Designing a minibinder for 6-carboxy-5,6,7,8-tetrahydropterin synthase

This site on bacterial 6-carboxy-5,6,7,8-tetrahydropterin synthase mixes histidines, charged groups and exposed backbone with nonpolar side chains. A 65-residue binder has to cover the greasy spots without burying polar groups that lack a partner.

Target sequence: MYKLSALQNFSSAHYLNDYNGDCARLHGHNWKVLVEVSAAKLDASGMAVDFKDLNEIAWKVIGKFDHQVINEIEPFKTINPTAENLARYFYEEIKNYLPDNVKMGKIGLWETEKYLVEYCEL

Starting binder: GDDDEDEGIEIDPDEFEYYRSRLVEYFGDDRGQSENPRARAMSDDEFDRMLRRAIRRMKRRQLAQ

Folding the sequences together gives this model.
């Protein structure tokens, strides 16, 4: 089995609902996203997936949040845009665009350089 | 649209500039170079309207808590 990963960066602002702290006020982050996928088989060219295609799929989901306020983009108009909820959203949406021979592995999301949230299926 | 529906929430000009200046630190002046097509196409007026809408929505939710 092969595991392949791509890194994405985006800059975005958000605020958290139902929270008593500085995060309840609109603020920005430079987010980093790890997108990990897996494949059991290689194609005729010896690739599990073309990294250019993986990057395009990942950006299709992640890129709409770049230079935006996350709370103004569905589903985060209603769902609280915590790092946990963003990571799950990226996971489930990217999974929908993967070709049949490629499985979703995990999302890693850094809200700051110090703290990582990972999301995967059990 | 949604901007007109939020007229009951006032944003003091100094408050708006506070949030705007903080966001510029993350977005910079490079919105035109973003790989997000929506961000590239957004004028300064559209960005300000988006930001005001976001602030009003935030304040409305805080009042409802």
């Amino acid at each position: 089995m092969y595991k392949l990963s791509a890194l994405q960066n985006f800059s975005s602002a958000h605020y958290l609902n139902d929270y008593n702290g500085d995060c309840a006020r609109l603020h920005g982050h430079n987010w980093k996203v790890l997108v990990e996928v897996s494949a059991a088989k290689l194609d005729a060219s010896g690739m599990a997936v073309d990294f250019k295609d993986l990057n395009e799929i990942a950006w299709k989901v992640i890129g709409k949040f770049d230079h935006q306020v996350i709370n103004e983009i569905e589903p985060f108009k209603t769902i609280n845009p915590t790092a946990e909820n963003l990571a799950r959203y990226f996971y489930e949406e990217i999974k929908n665009y993967l070709p049949d021979n490629v499985k979703m592995g995990k999302i890693g999301l850094w809200e700051t350089e110090k703290y990582l949230v990972e999301y995967c299926e059990l | 649209g949604d901007d007109d529906e939020d007229e009951g929430i006032e944003i003091d000009p100094d408050e708006f500039e506070y949030y705007r200046s903080r966001l510029v630190e993350y977005f910079g002046d490079d919105r035109g170079q973003s790989e997000n097509p929506r961000a590239r196409a957004m004028s300064d007026d559209e960005f300000d309207r988006m930001l005001r809408r976001a602030i009003r929505r935030m304040k409305r939710r805080q009042l409802a808590q």

All structures and outcomes here come from computer prediction, and none has been confirmed by experiment. Every swap is made in the binder, and each variant is compared with the reference, the best design up to that point.

Variant 1. Ala54, in the third helix, rests against target Val69 and Glu72. What does alanine 54 to lysine do? Prediction: affinity is far lower, and no reliable pose emerges. Lysine could in principle pair with Glu72, but probably lacks room here.

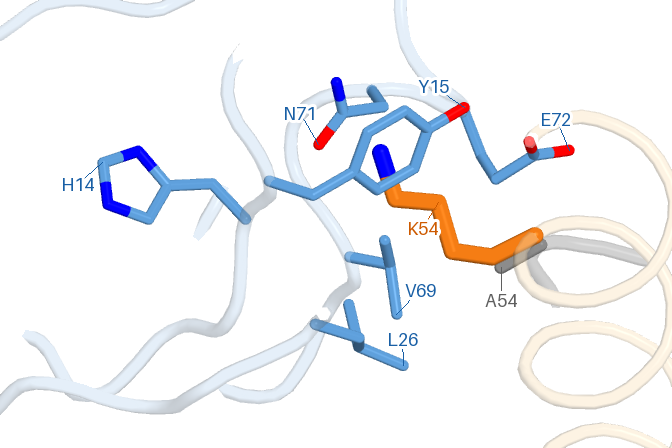
Alanine 54 to lysine, overlaid on the earlier pose near target Val69 and Glu72, with the old side chain gray, the new orange and target residues blue. Each close-up shows one of several predicted models, with close polar atoms joined by dashes; the text follows the consensus of the predictions, so the two can differ.

Variant 2. Phe27, in the first helix, touches target Ser12, Ala13 and His67, while Arg38, in the second, touches target Gln68. What follows from phenylalanine 27 to tyrosine with arginine 38 to leucine? Prediction: the pair scores below the reference. Tyr27 adds hydrogen bonds to the target backbone, and Leu38 meets target Glu56. Those bonds evidently fail to compensate, though either swap could be responsible.

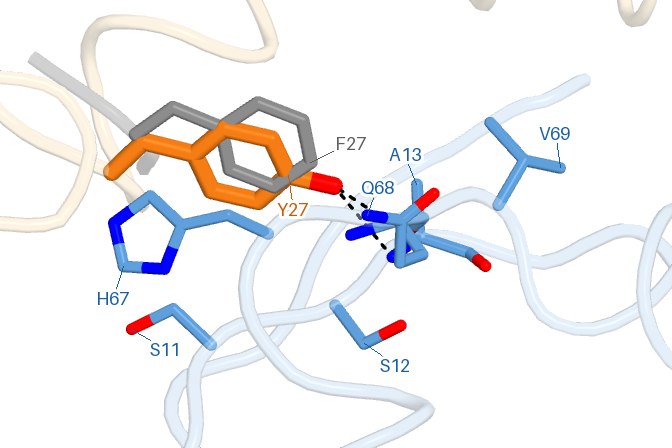
Phenylalanine 27 to tyrosine, near target Ser12, Ala13, His67 and Gln68.

Variant 3. Met58, in the third helix, lies against target Tyr15, Arg25 and Leu26. How does methionine 58 to lysine fare? Prediction: affinity is lower. Lysine hydrogen-bonds to the backbone of target Ala24 but leaves Leu26, suggesting that nonpolar cover is worth more here.

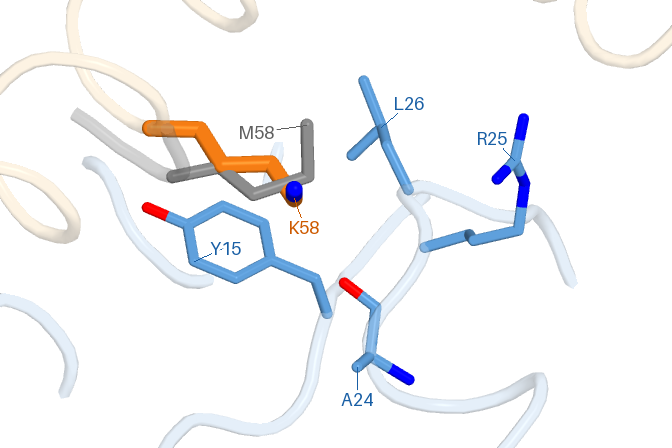
Methionine 58 to lysine, beside target Tyr15, Ala24, Arg25 and Leu26.

Variant 4. Does arginine 38 to glutamine, at the contact with target Gln68, make a difference? Prediction: the score is about level, so the reference stands. Gln38 hydrogen-bonds to target Trp59, while binder Asp30 and Ser34 lose hydrogen bonds. Gains and losses may cancel.

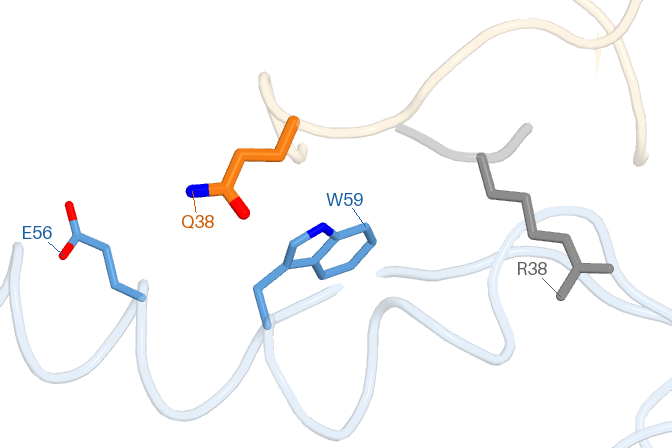
Arginine 38 to glutamine near target Glu56 and Trp59, with the old binder overlaid on the new pose.

Variant 5. Ala39, in the second helix, touches target His67. What is the effect of alanine 39 to isoleucine? Prediction: the effect is negative. Isoleucine still touches His67, but binder Asp30 loses its hydrogen bond to that residue. The added bulk may push the surfaces apart.

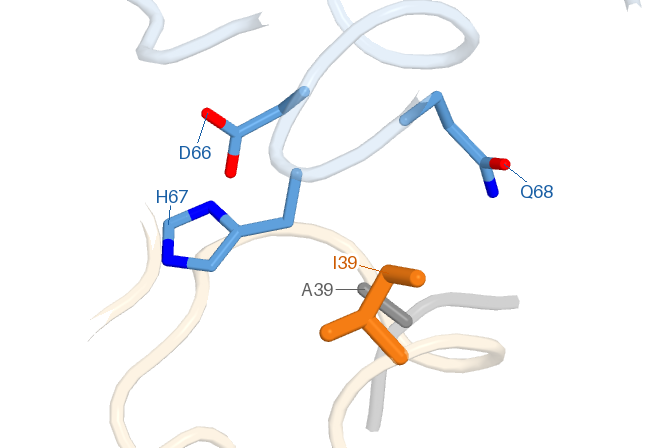
Alanine 39 to isoleucine, beside target Asp66, His67 and Gln68.

Variant 6. Phe27 sits against target Ser12, Ala13 and His67. What happens with phenylalanine 27 to glutamine? Prediction: affinity is lower, and the binder's placement is uncertain. An amide is probably a poor substitute for nonpolar packing here.

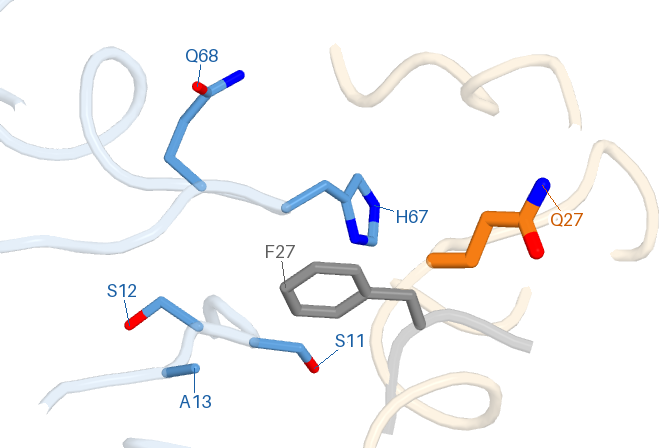
Phenylalanine 27 to glutamine, near target Ser12, Ala13 and His67.

Variant 7. Arg38 leans on target Gln68. How does arginine 38 to lysine compare? Prediction: it scores above the reference and replaces it. Lysine keeps the charge and the Gln68 contact, and binder Arg61 gains a hydrogen bond to target Asn17. The slimmer side chain may fit more easily, but the contacts offer no clear explanation.

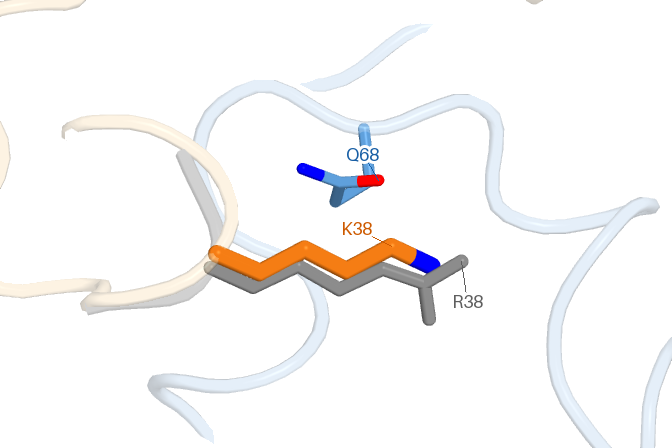
Arginine 38 to lysine, beside target Gln68.

Variant 8. Tyr26, in the first helix, covers target Gly28, His29 and Asn30 and hydrogen-bonds to the Gly28 backbone. What does tyrosine 26 to glutamine do? Prediction: affinity is essentially unchanged, and the swap is not kept. Glutamine still touches Gly28 and His29, so the ring and its hydrogen bond appear optional.

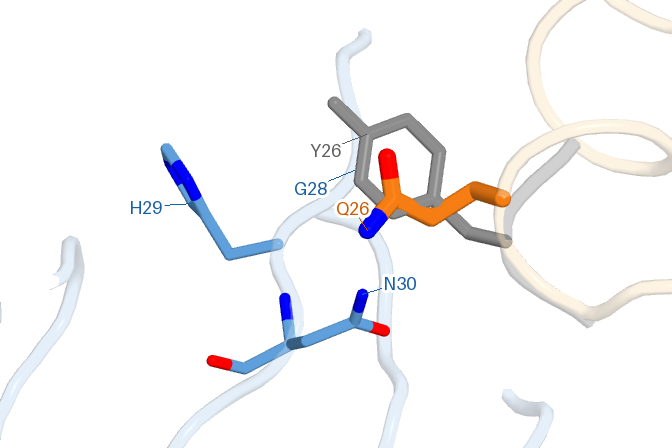
Tyrosine 26 to glutamine, against target Gly28, His29 and Asn30.

Variant 9. Arg61, in the third helix, hydrogen-bonds to target Asn17 and the backbone of Lys77. What comes of arginine 61 to alanine? Prediction: the effect is neutral, and Arg61 stays. Alanine only grazes Asn17. The lost bonds probably contribute little, perhaps because water competes for them.

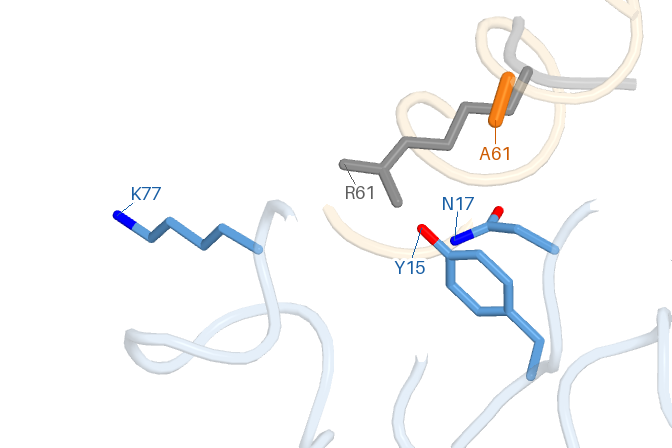
Arginine 61 to alanine, near target Tyr15, Asn17 and Lys77.

Variant 10. In the first helix, Tyr19 touches target Leu26 and hydrogen-bonds to Arg25, while Asp30 hydrogen-bonds to target His67. How does tyrosine 19 to arginine with aspartate 30 to glutamate fare? Prediction: affinity is much lower. Arg19 puts positive charge beside Arg25, and Glu30 hardly reaches His67. Repulsion and the lost bonds could both contribute.

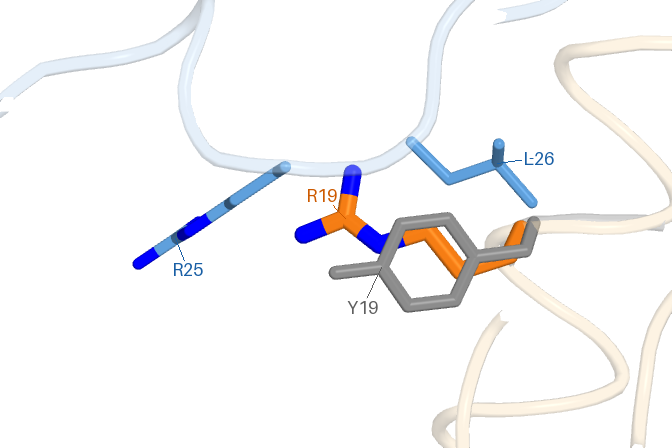
Tyrosine 19 to arginine, beside target Arg25 and Leu26.

Variant 11. Asn36, in a loop, hydrogen-bonds to the backbone of target Gly63 and Asp66, and Lys38 touches target Gln68. What about asparagine 36 to tryptophan with lysine 38 to leucine? Prediction: the effect is negative. Trp36 lies on target Asn55, Glu56 and Trp59, Leu38 has no lasting partner, and binder Asp30 and Ser34 lose hydrogen bonds. The new packing seemingly cannot replace that polar network.

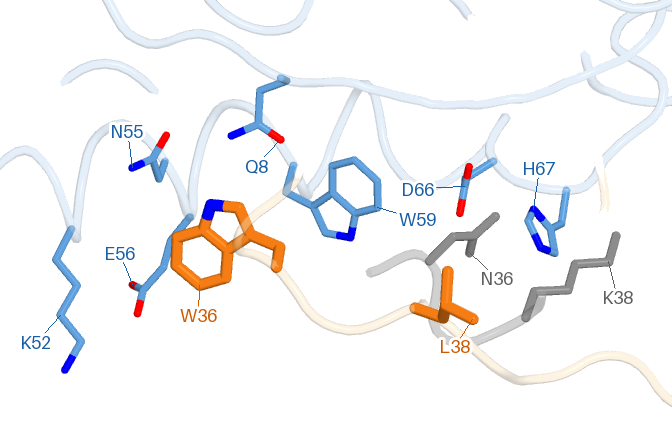
Asparagine 36 to tryptophan and lysine 38 to leucine near target Glu56, Trp59 and Asp66, with the old binder overlaid on the new pose.

Variant 12. Leu51, in the third helix, only brushes target Leu26. What does leucine 51 to histidine change? Prediction: the variant scores below the reference. Histidine reaches target Val69, but binder Leu23 and Tyr26 each lose a contact. A polar ring may disturb how the binder's helices pack together.

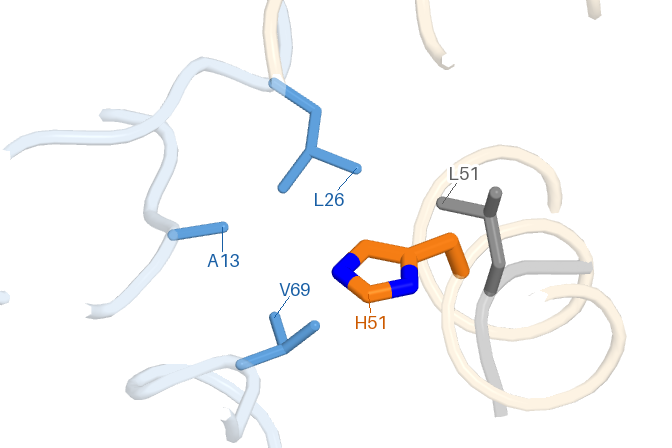
Leucine 51 to histidine, near target Ala13, Leu26 and Val69.

Variant 13. Glu35, in a loop, lies on target Trp59 and hydrogen-bonds to it through its own backbone. Glu46, in the third helix, has no consistent target partner. What follows from glutamate 35 to arginine with glutamate 46 to aspartate? Prediction: affinity is higher, and both swaps carry forward. Arg35 keeps the Trp59 contacts and adds a hydrogen bond to target Gln8, while Asp46 stays clear. The new bond is a plausible cause, but neither swap is tested alone.

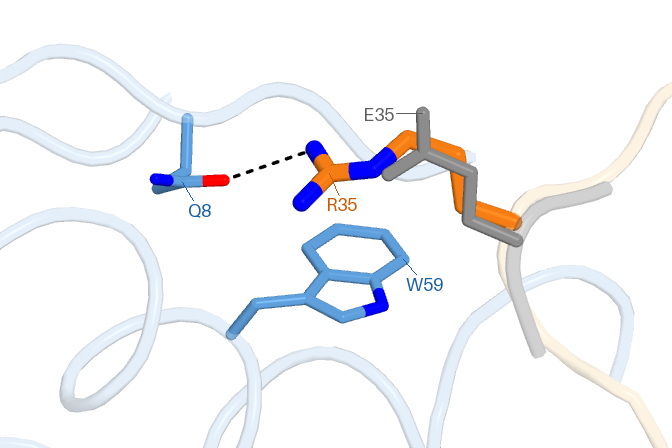
Glutamate 35 to arginine, beside target Gln8 and Trp59.

Variant 14. Ala39 touches target His67, and Arg53, in the third helix, forms a salt bridge with target Glu72. What results from alanine 39 to proline with arginine 53 to tyrosine? Prediction: the effect is strongly negative. Pro39 leaves His67, and Tyr53 touches Glu72 without pairing charges. Proline may also distort the second helix, so the cost cannot be assigned to one swap.

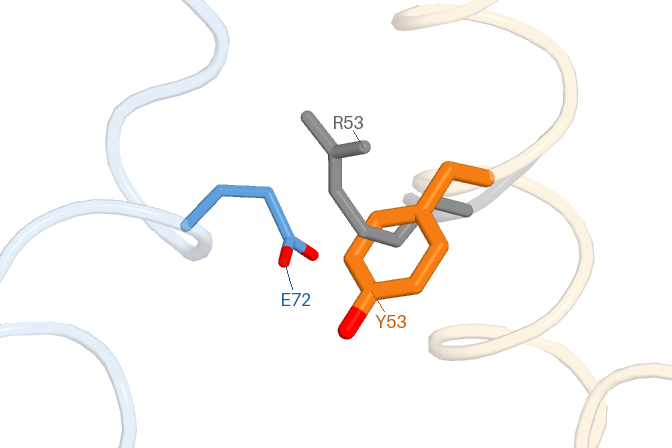
Arginine 53 to tyrosine, beside target Glu72.

Variant 15. Phe27 now touches target Ser11, Ser12, Ala13 and His67. How does phenylalanine 27 to isoleucine compare? Prediction: it scores above the reference and takes its place. Isoleucine touches just Ser12 and His67, and the backbone of binder Tyr26 gains a hydrogen bond to His67. A smaller side chain that, unlike glutamine, remains nonpolar may let the helix sit better.

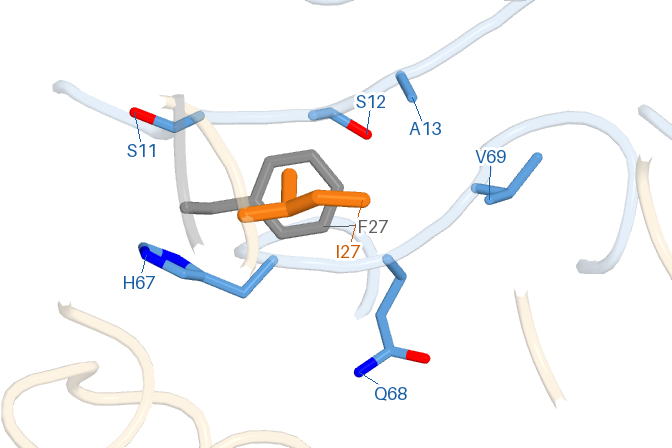
Phenylalanine 27 to isoleucine, near target Ser11, Ser12, Ala13 and His67.

Variant 16. Tyr26 covers target Gly28, His29 and Asn30. What does tyrosine 26 to leucine do? Prediction: affinity holds steady, and tyrosine is retained. Leucine touches target Ser11, Gly28 and His29. Together with the glutamine result, this suggests a tolerant position.

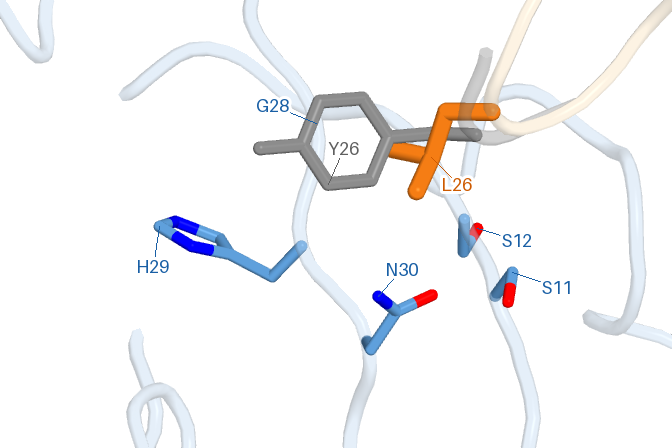
Tyrosine 26 to leucine, near target Ser11, Gly28, His29 and Asn30.

Variant 17. Ser43, in a loop, makes no stable contact with the target. What is the effect of serine 43 to threonine? Prediction: the score is about even, leaving the reference in place. Threonine also stays clear, so its extra methyl group presumably has little to act on.

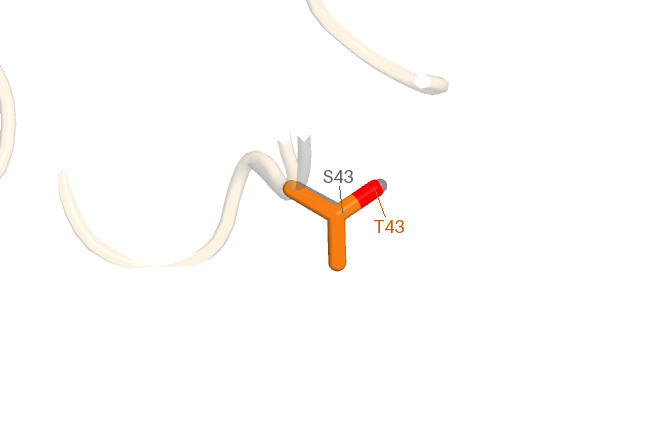
Serine 43 to threonine, with no target residue close enough to draw.

Variant 18. Arg35 engages target Gln8 and Trp59, and Asn36 hydrogen-bonds to the backbone of target Gly63 and Asp66. What comes of arginine 35 to glutamate with asparagine 36 to glutamine? Prediction: the pair scores far below the reference. Glu35 loses touch with the target, and Gln36 trades the backbone bonds for packing on Gln8 and Trp59. Since glutamate reached Trp59 in earlier designs, the longer amide may be displacing the loop, though the swaps are not separated.

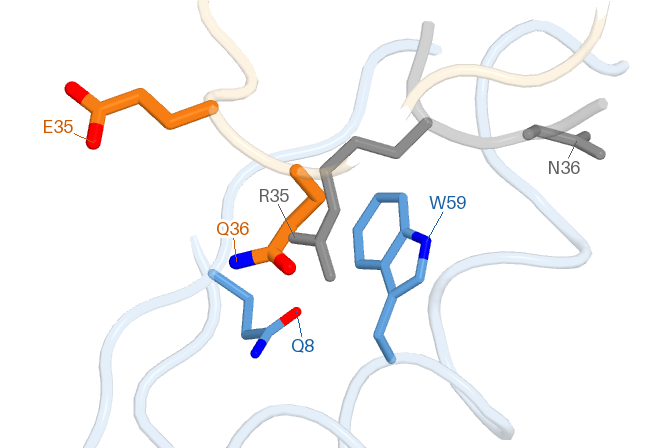
Arginine 35 to glutamate and asparagine 36 to glutamine near target Gln8 and Trp59, with the old binder overlaid on the new pose.

Variant 19. Asp30 hydrogen-bonds to target His67, and Leu51 grazes target Val69. How does aspartate 30 to proline with leucine 51 to methionine fare? Prediction: affinity is lower. Pro30 scarcely meets His67, Met51 only brushes target Leu26, and binder Tyr26 loses its backbone bond to His67. Weaker engagement of that histidine is a likely cause, although methionine may share in the loss.

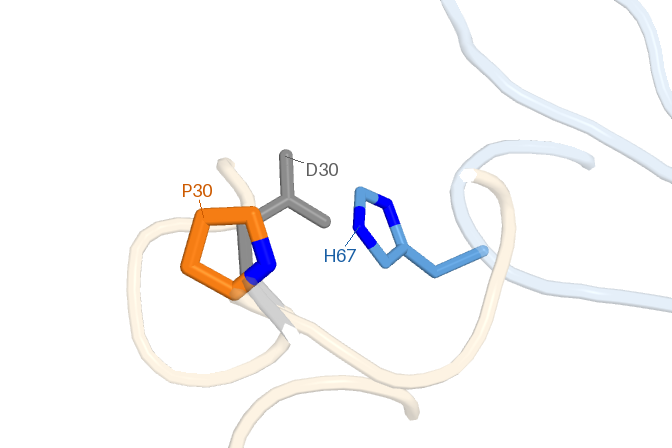
Aspartate 30 to proline, beside target His67.

The best design is variant 15, which carries Ile27, Arg35, Lys38 and Asp46. Its modelled interface is confident, and it scores far above the start.

Final binder: GDDDEDEGIEIDPDEFEYYRSRLVEYIGDDRGQSRNPKARAMSDDDFDRMLRRAIRRMKRRQLAQ

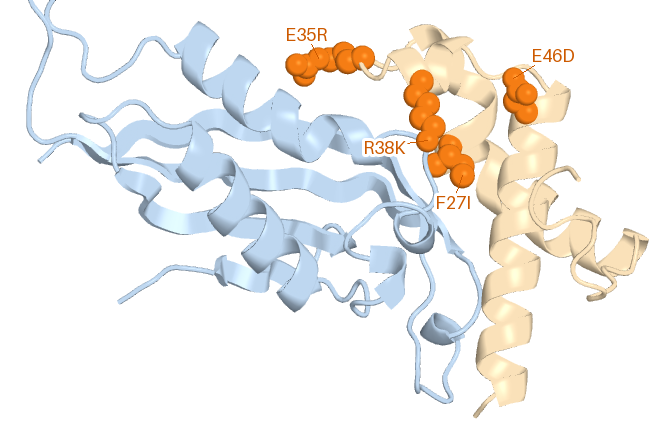
The final complex, with the target pale blue, the binder pale orange and side chains that differ from the start as orange spheres.

The predictions favor a binder that surrounds target His67, with a compact nonpolar isoleucine at binder position 27, a hydrogen-bonding aspartate at 30 and a small alanine at 39. In the binder's loop, they favor Arg35 reaching target Gln8 and Trp59 and Asn36 bonding to the target backbone, with lysine nearby at 38. Around target Leu26 they favor the packing of binder Tyr19 and Met58, and at target Val69 and Glu72, a small Ala54 beside positively charged Arg53. The evidence at binder positions 19, 30, 35, 36 and 53 comes only from paired swaps, so it is less certain.

Binder positions 26, 43 and 61 tolerate the swaps tried. The predictions argue against bulk at 39 or 54, glutamine at 27, histidine at 51 and lysine at 58. More tentatively, they advise avoiding proline at 30 or 39 and positive charge beside target Arg25.